A minibinder against an IS30 family transposase

The binder covered a surface of helices, strands and loops on an IS30 family transposase from Flavobacteriales, where aromatic side chains lay among charged and polar ones. The binder itself had 82 residues, with two helices joined by a long loop.

Target sequence: MNERKEFGHWEGDLVEGKNHKGYLLTLTERVSRFLFIRYIPNKSADIVANAMNDVLLPYKKVVKSITLDNGLEFASHEIVAKKLQAQIYFTNPYSSWQKGQIEHMNKLVRQYVKKGSAITKSTANKLKAVQKEINDRPFKVLNFCKPRDVFYTFVENVAFSA

Starting binder: QKGKFGFTDEEYKLLLRMLRRVFRLHEEIQNDPKLPPLEDEDEENDEEAKKARRKARKELAEAMDEFEKKMAEVRAEMAAQQ

Computed backbone of the complex, before any changes:
């Protein structure tokens, strides 16, 4: 199944801070490239699962799947699957298009949270603006539409079609 | 006159405004520096922050409920007219 062309499939990743302290959870919708970023103080599986649920619950109706790497930080994935009624996939290995998308989104986040810098509560204070700036940025792969506009158009269609 | 989803223009505009308010409220509480992360709620100076977090989550929940109720009303009217 070619899930990259169908709306509602998400990629999850953790961006690591300096000295393996502090992380950013990134959740990206494949079609729209819409991005959520959430500060994670440590990578325990329960903390990560609760963060994914907190971010995605208002969008439950448009979360068909979440694809994660096979890391221990995602071991509590059943909590996410039950709460969101979503399929959880583990890519091992990632396909070439998934690797490219994840790397591109990570590069965008790293423009604001430099590699080798600490990720702390003060970093978290910036994440609302970072998320907005990335989601309001025209993307070439979206024919220069903004991820936010593409995402909300799909969400609106799903909400009003049901 | 009914449009794409069977809503009148007035119904569609209202439902869209209500749904976009849900989106805005959710985005406002994501990574808000005044709202602690879930894992830090128990810090000693948190009582005002805990209250603000509960208020923001309540406002979001109310907006979601209002949207769902209005959507259900509109759809019930559409079904009754069929």
């Amino acid at each position: 199944m070619n899930e990259r062309k169908e709306f509602g499939h998400w990629e999850g990743d953790l961006v690591e801070g300096k000295n393996h302290k502090g992380y950013l959870l990134t959740l990206t919708e494949r079609v729209s490239r819409f991005l959520f970023i959430r500060y994670i103080p440590n990578k325990s599986a329960d903390i990560v699962a609760n963060a994914m649920n907190d971010v995605l619950l208002p969008y439950k109706k448009v979360v068909k799947s979440i694809t994660l790497d096979n890391g221990l930080e995602f071991a509590s994935h059943e909590i996410v699957a039950k709460k969101l009624q979503a399929q959880i996939y583990f890519t091992n290995p990632y396909s070439s298009w998934q690797k490219g998308q994840i790397e591109h989104m990570n590069k965008l986040v790293r423009q604001y949270v430099k590699k080798g810098s600490a990720i702390t509560k003060s970093t978290a204070n910036k994440l609302k603006a970072v998320q907005k700036e990335i989601n309001d940025r025209p993307f070439k792969v979206l024919n220069f539409c903004k991820p936010r506009d593409v995402f909300y158009t799909f969400v609106e269609n799903v909400a009003f079609s049901a | 006159q009914k449009g794409k989803f069977g809503f009148t223009d007035e119904e569609y505009k209202l439902l869209l405004r209500m749904l976009r308010r849900v989106f805005r409220l959710h985005e406002e509480i994501q990574n808000d520096p005044k709202l602690p992360p879930l894992e830090d709620e128990d810090e000693e100076n948190d009582e005002e922050a805990k209250k603000a977090r509960r208020k923001a989550r309540k406002e979001l929940a109310e907006a979601m409920d209002e949207f769902e109720k209005k959507m259900a009303e509109v759809r019930a009217e559409m079904a009754a007219q069929q």

Every structure and binding outcome here came from computation, not experiment. All mutations were in the binder, each mutant being built on and compared with the best design so far.

With leucine in place of Tyr12, asparagine in place of Gln30 and arginine in place of Glu39, predicted affinity fell. Leu12 still met target Phe160, and Asn30 traded packing on target Val55 for hydrogen bonds, but Arg39 largely withdrew from target Pro41 and Ile47. No single cause could be separated out.

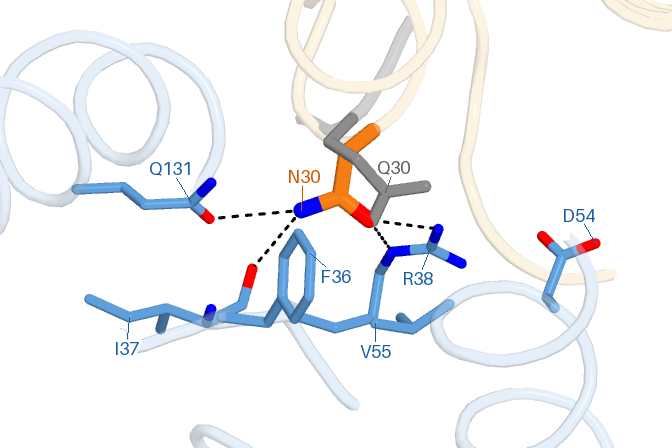
Asparagine in place of Gln30 near target Arg38, Val55 and Gln131, with the old side chain gray, the new orange and target residues blue. Throughout, dashed lines are the polar contacts of just the one model drawn; some don't hold up in repeat predictions, and the text doesn't count them.

With glutamine in place of Glu11, methionine in place of Phe23 and arginine in place of Met78, the binder appeared to bind more tightly in the model, and all three were kept. Only position 23 steadily touched the target, packing on its Tyr59, Tyr152 and Val155 before and after. Flexible methionine may have fitted better, though it was not tested alone.

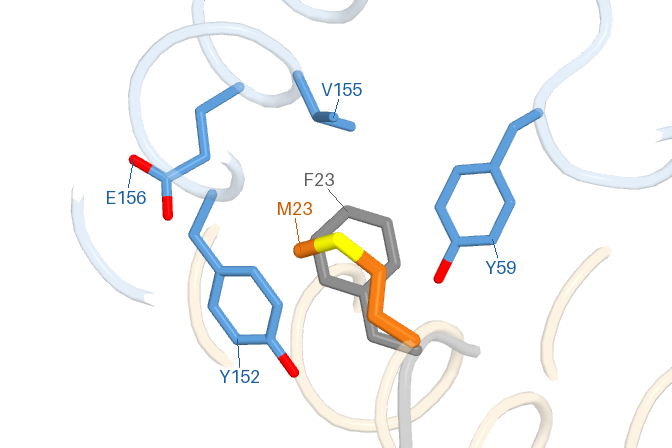
Methionine in place of Phe23, with target Tyr59, Tyr152 and Val155.

The mutant with alanine in place of Pro36 was predicted to bind more tightly than the best design so far and replaced it. Proline had made no steady contact, and alanine only grazed target Arg38. Removing the ring may have let the loop settle more comfortably.

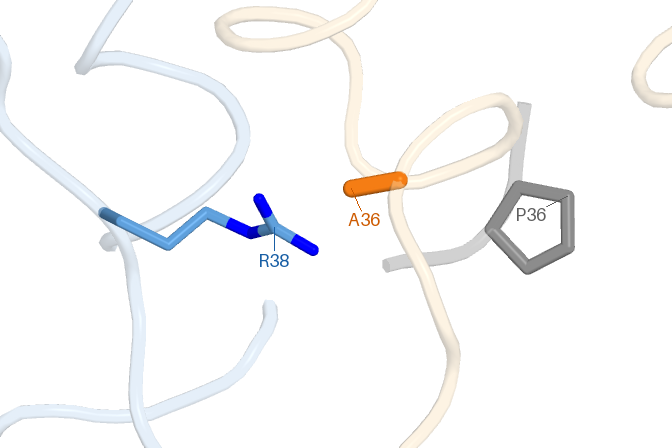
Alanine in place of Pro36 near target Arg38, with the old binder laid onto the new pose.

With proline in place of Phe5, histidine in place of Tyr12 and glutamate in place of Met71, predicted affinity fell sharply, and the binder could not be reliably placed. All three original residues had packed on target Phe160, so the mutations probably dismantled its hydrophobic surroundings.

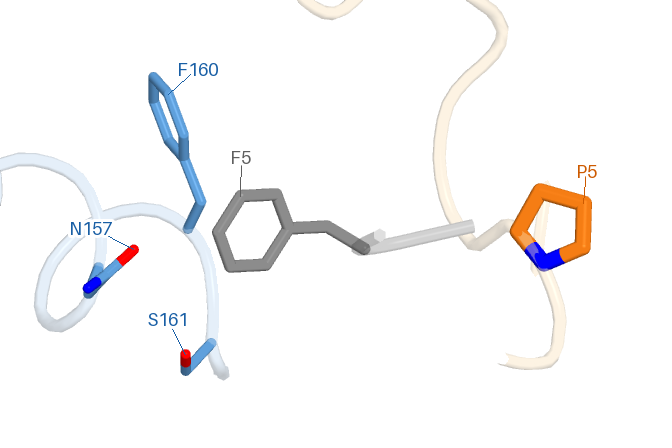
Proline in place of Phe5, laid onto the earlier pose near target Asn157, Phe160 and Ser161.

With leucine in place of Arg57 and glutamate in place of Arg75, the modelled binder appeared to bind far less tightly. Position 57 lost a light contact with target Asp54, and position 75 its hydrogen bond to the backbone of target Ala159. Glutamate cannot donate such a bond, which may explain part of the loss.

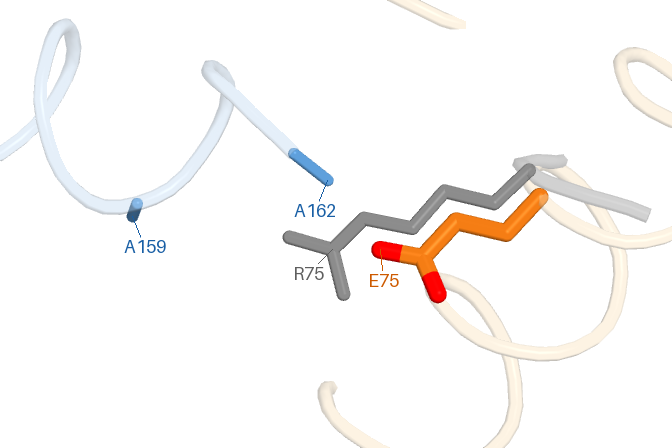
Glutamate in place of Arg75, with target Ala159 and Ala162.

Tryptophan in place of Ala36 left predicted binding about level with the best design so far, and alanine stayed. The large ring packed on target Arg38, Tyr39 and Ala124, while binder His26 lost its packing on target Val55. The added surface brought no evident net benefit.

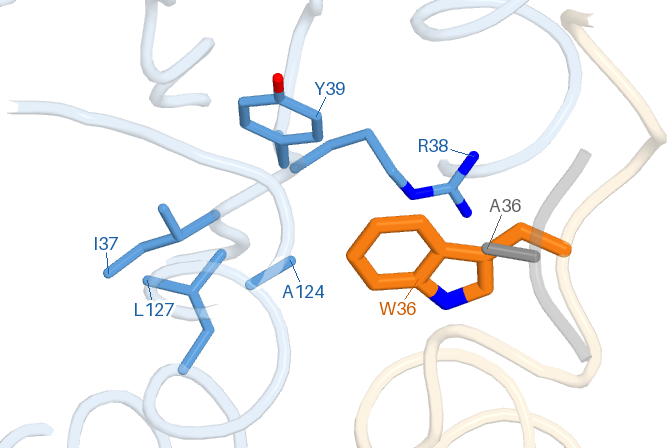
Tryptophan in place of Ala36, with target Arg38, Tyr39 and Ala124.

With lysine in place of Phe5, predicted affinity fell. Phenylalanine had rested on target Asn157 and Phe160, whereas lysine found no steady partner, and binder Leu19 also left Phe160. This lone mutation suggested that position 5 helped hold the hydrophobic cluster together.

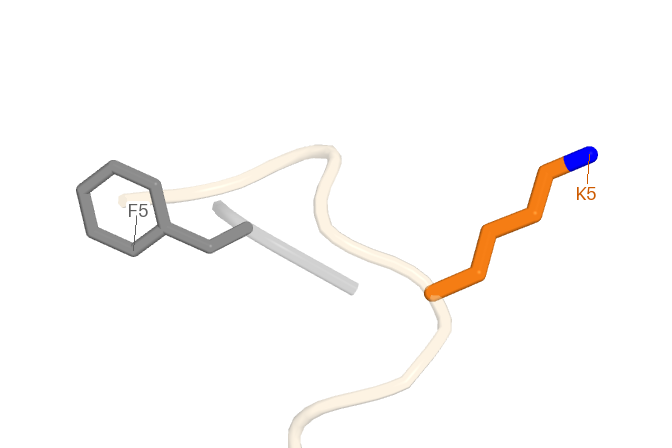
Lysine in place of Phe5, with the old binder laid onto the new pose and no target residue close enough to draw.

With lysine in place of Glu10 and alanine in place of Pro37, the binder appeared to bind more tightly in the model, and both were carried forward. Neither new residue held a target contact, but binder Pro33 gained packing on target Tyr39, Lys121 and Leu127. The benefit was probably indirect, perhaps through a reseated loop.

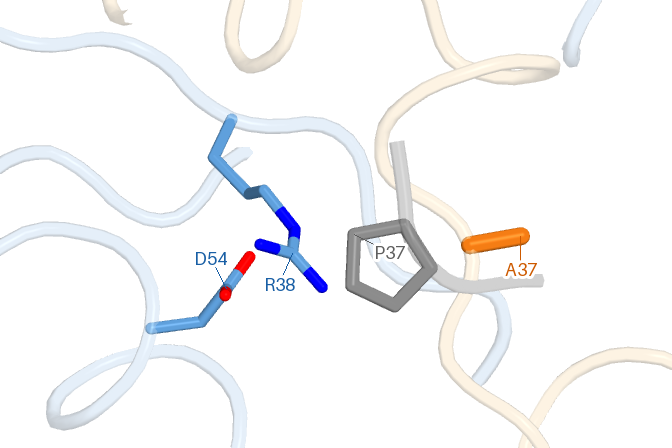
Alanine in place of Pro37, with target Arg38 and Asp54.

The mutant with lysine in place of Leu15, phenylalanine in place of Leu19 and isoleucine in place of Glu27 was predicted to bind much more loosely, with no dependable docked structure. Both leucines had packed on target Phe160, and Glu27 had bonded to target Gln131 and Arg148. Added charge, added bulk or lost polar bonds could each have contributed.

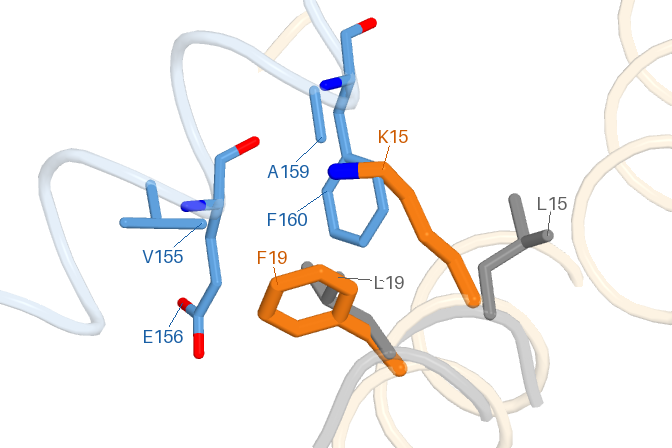
Phenylalanine in place of Leu19 and lysine in place of Leu15, laid onto the earlier pose near target Glu156 and Phe160.

With tyrosine in place of both Arg57 and Arg75, predicted affinity dropped steeply. The salt bridge from position 57 to target Asp54 disappeared, and position 75 exchanged hydrogen bonds to the backbone of target Ala159 and Ser161 for packing on Ala162. Aromatic rings apparently could not replace the arginines' polar bonds.

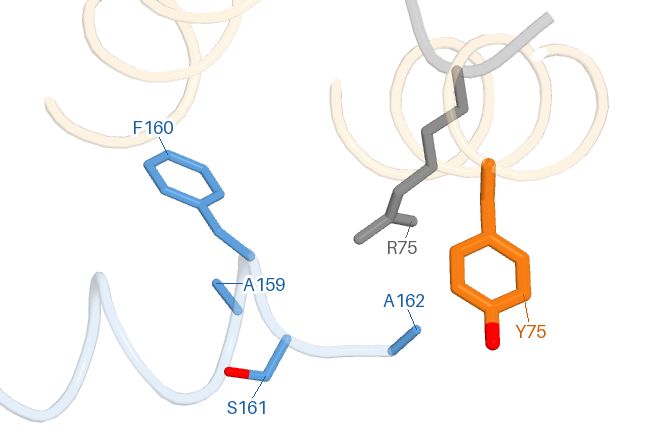
Tyrosine in place of Arg75, with target Ala159, Ser161 and Ala162.

With methionine in place of Phe7 and proline in place of Glu27, the binder appeared to bind far less tightly, and its modelled position was uncertain. Phe7 had packed on target Phe160. Proline could not reproduce glutamate's bonds to target Gln131 and Arg148, and may also have disrupted the first helix.

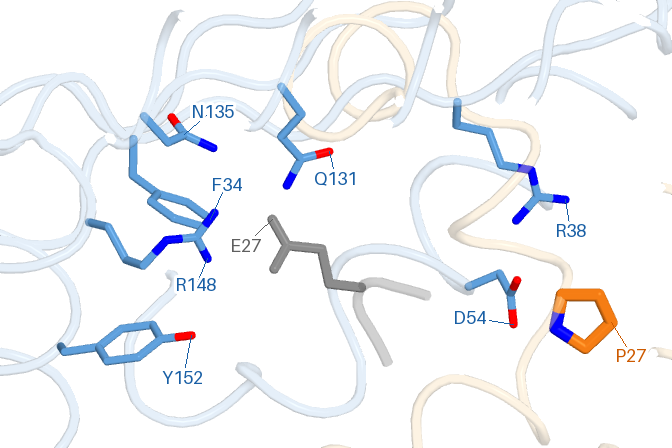
Proline in place of Glu27, laid onto the earlier pose near target Gln131, Arg148 and Tyr152.

The mutant with asparagine in place of Lys34 and glycine in place of Asp40 was predicted to be roughly on par with the best design so far and was not kept. Asn34 brushed target Lys121, while Gly40 gave up a hydrogen bond to target Asn50, which therefore seemed dispensable.

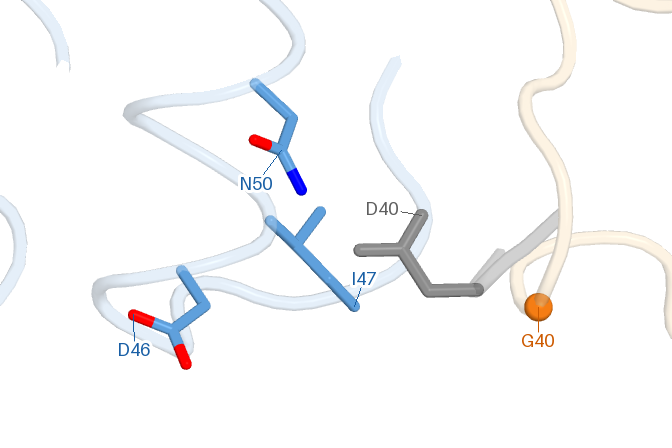
Glycine in place of Asp40, with target Asp46, Ile47 and Asn50.

With isoleucine in place of Glu27, lysine in place of Glu41 and asparagine in place of Glu44, predicted affinity fell. Salt bridges from position 27 to target Arg148 and from position 41 to target Arg38 both vanished; Glu44 had only skimmed target Lys121. Removing acids opposite these basic residues plausibly accounted for the decline.

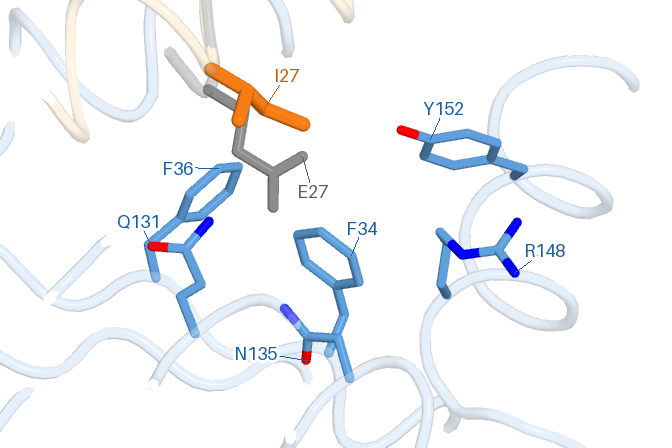
Isoleucine in place of Glu27, with target Gln131, Arg148 and Tyr152.

With aspartate in place of Tyr12, phenylalanine in place of Leu15 and methionine in place of Glu68, the modelled binder appeared to bind far less tightly. Phe15 still reached target Phe160, but Asp12 did not, and binder Phe7 lost it too. Position 68 had no steady contact either way, pointing toward a disturbed hydrophobic cluster.

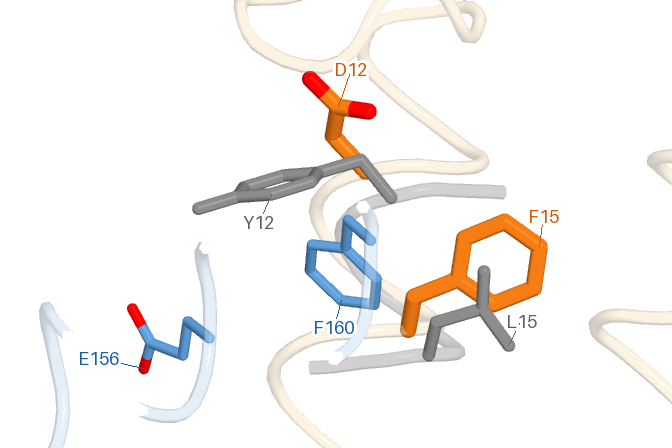
Phenylalanine in place of Leu15 and aspartate in place of Tyr12, with target Glu156 and Phe160.

The mutant with glutamate in place of His26, leucine in place of Pro33 and phenylalanine in place of Glu41 was predicted to be much looser than the best design so far. Glu26 kept target Pro58 and Tyr59 but lost histidine's packing on Phe36 and Val55 and its hydrogen bond to the Val55 backbone. Leu33 abandoned proline's packing, and Phe41 lost the bridge to target Arg38, so the damage was probably shared.

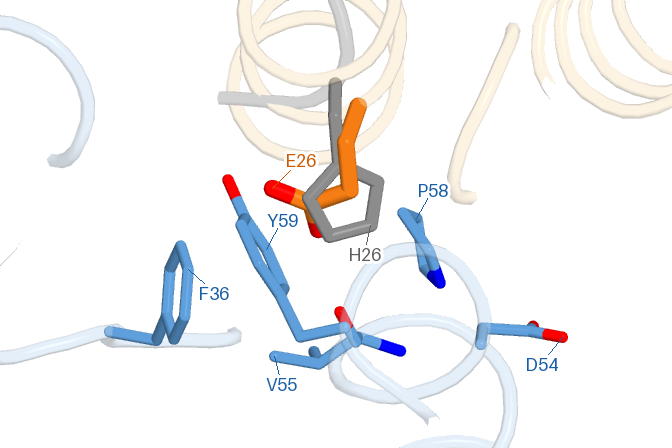
Glutamate in place of His26, with target Phe36, Val55, Pro58 and Tyr59.

With phenylalanine in place of Leu15 and threonine in place of Pro33, predicted affinity fell. Phe15 remained on target Phe160. Thr33 gained hydrogen bonds to target Asn125 but left Lys121 and Leu127, and binder Glu41 lost its salt bridge. A shifted loop or crowding at position 15 could have been responsible.

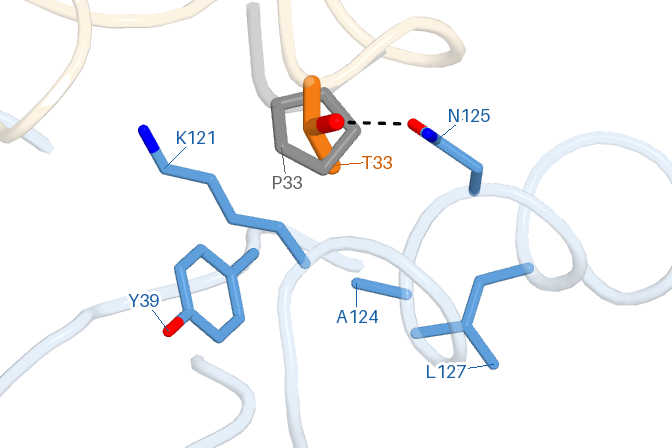
Threonine in place of Pro33, with target Tyr39, Lys121, Asn125 and Leu127.

With valine in place of Leu16 and phenylalanine in place of Glu44, the binder appeared to bind about as tightly in the model, and neither was kept. Val16 added contact with target Phe160, and Phe44 packed on target Tyr39 and Lys121. Binder Pro33 meanwhile lost target Lys121 and Leu127, perhaps cancelling the gains.

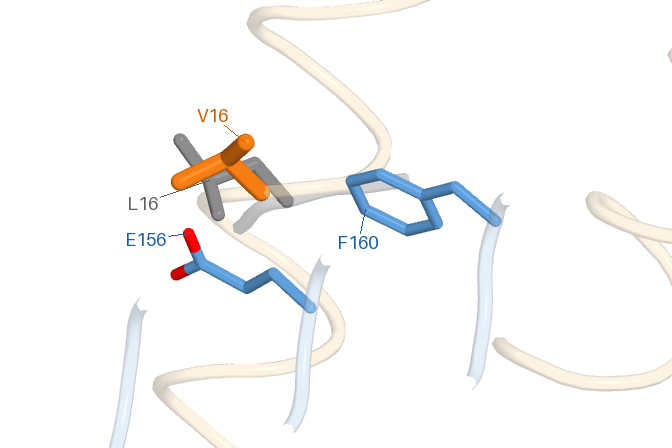
Valine in place of Leu16, with target Glu156 and Phe160.

The best design overall carried Lys10, Gln11, Met23, Ala36, Ala37 and Arg78. It was predicted to bind far more tightly than the starting binder, with a confidently modelled interface.

Final binder: QKGKFGFTDKQYKLLLRMLRRVMRLHEEIQNDPKLAALEDEDEENDEEAKKARRKARKELAEAMDEFEKKMAEVRAERAAQQ

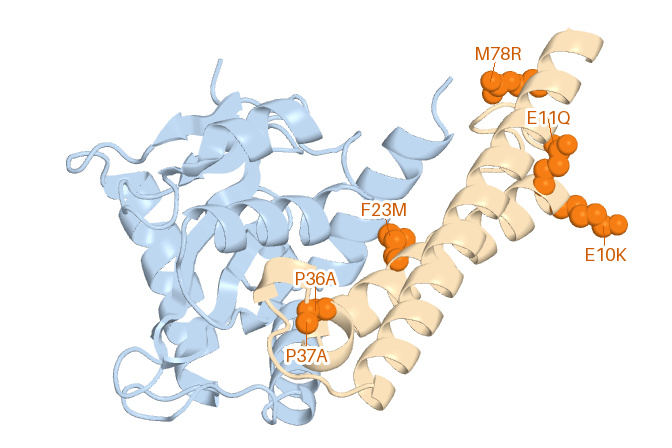
The final complex, with the target pale blue, the binder pale orange and side chains that differ from the start as orange spheres.

The predictions favored enclosing target Phe160 with hydrophobic side chains: binder Phe5, Phe7, Tyr12, Leu15, Leu19, Phe67 and Met71. Further along the first helix, they favored Met23 against target Tyr59, Tyr152 and Val155, and His26 combining packing with a hydrogen bond to the target backbone. Polar anchors came from binder Glu27 and Glu41, facing target Arg148 and Arg38, and binder Arg57 and Arg75, facing target Asp54 and the backbone near Ala159. In the binder loop, the preferred arrangement was proline at 33 with alanine at 36 and 37.

The predictions argued against charged substitutions around target Phe160, proline within the first helix and replacing the anchoring glutamates or arginines, while extra aromatic bulk at binder positions 36 or 44 offered no clear gain. Only positions 5 and 36 were mutated alone, so the other preferences remained inferences from contacts and combined mutations.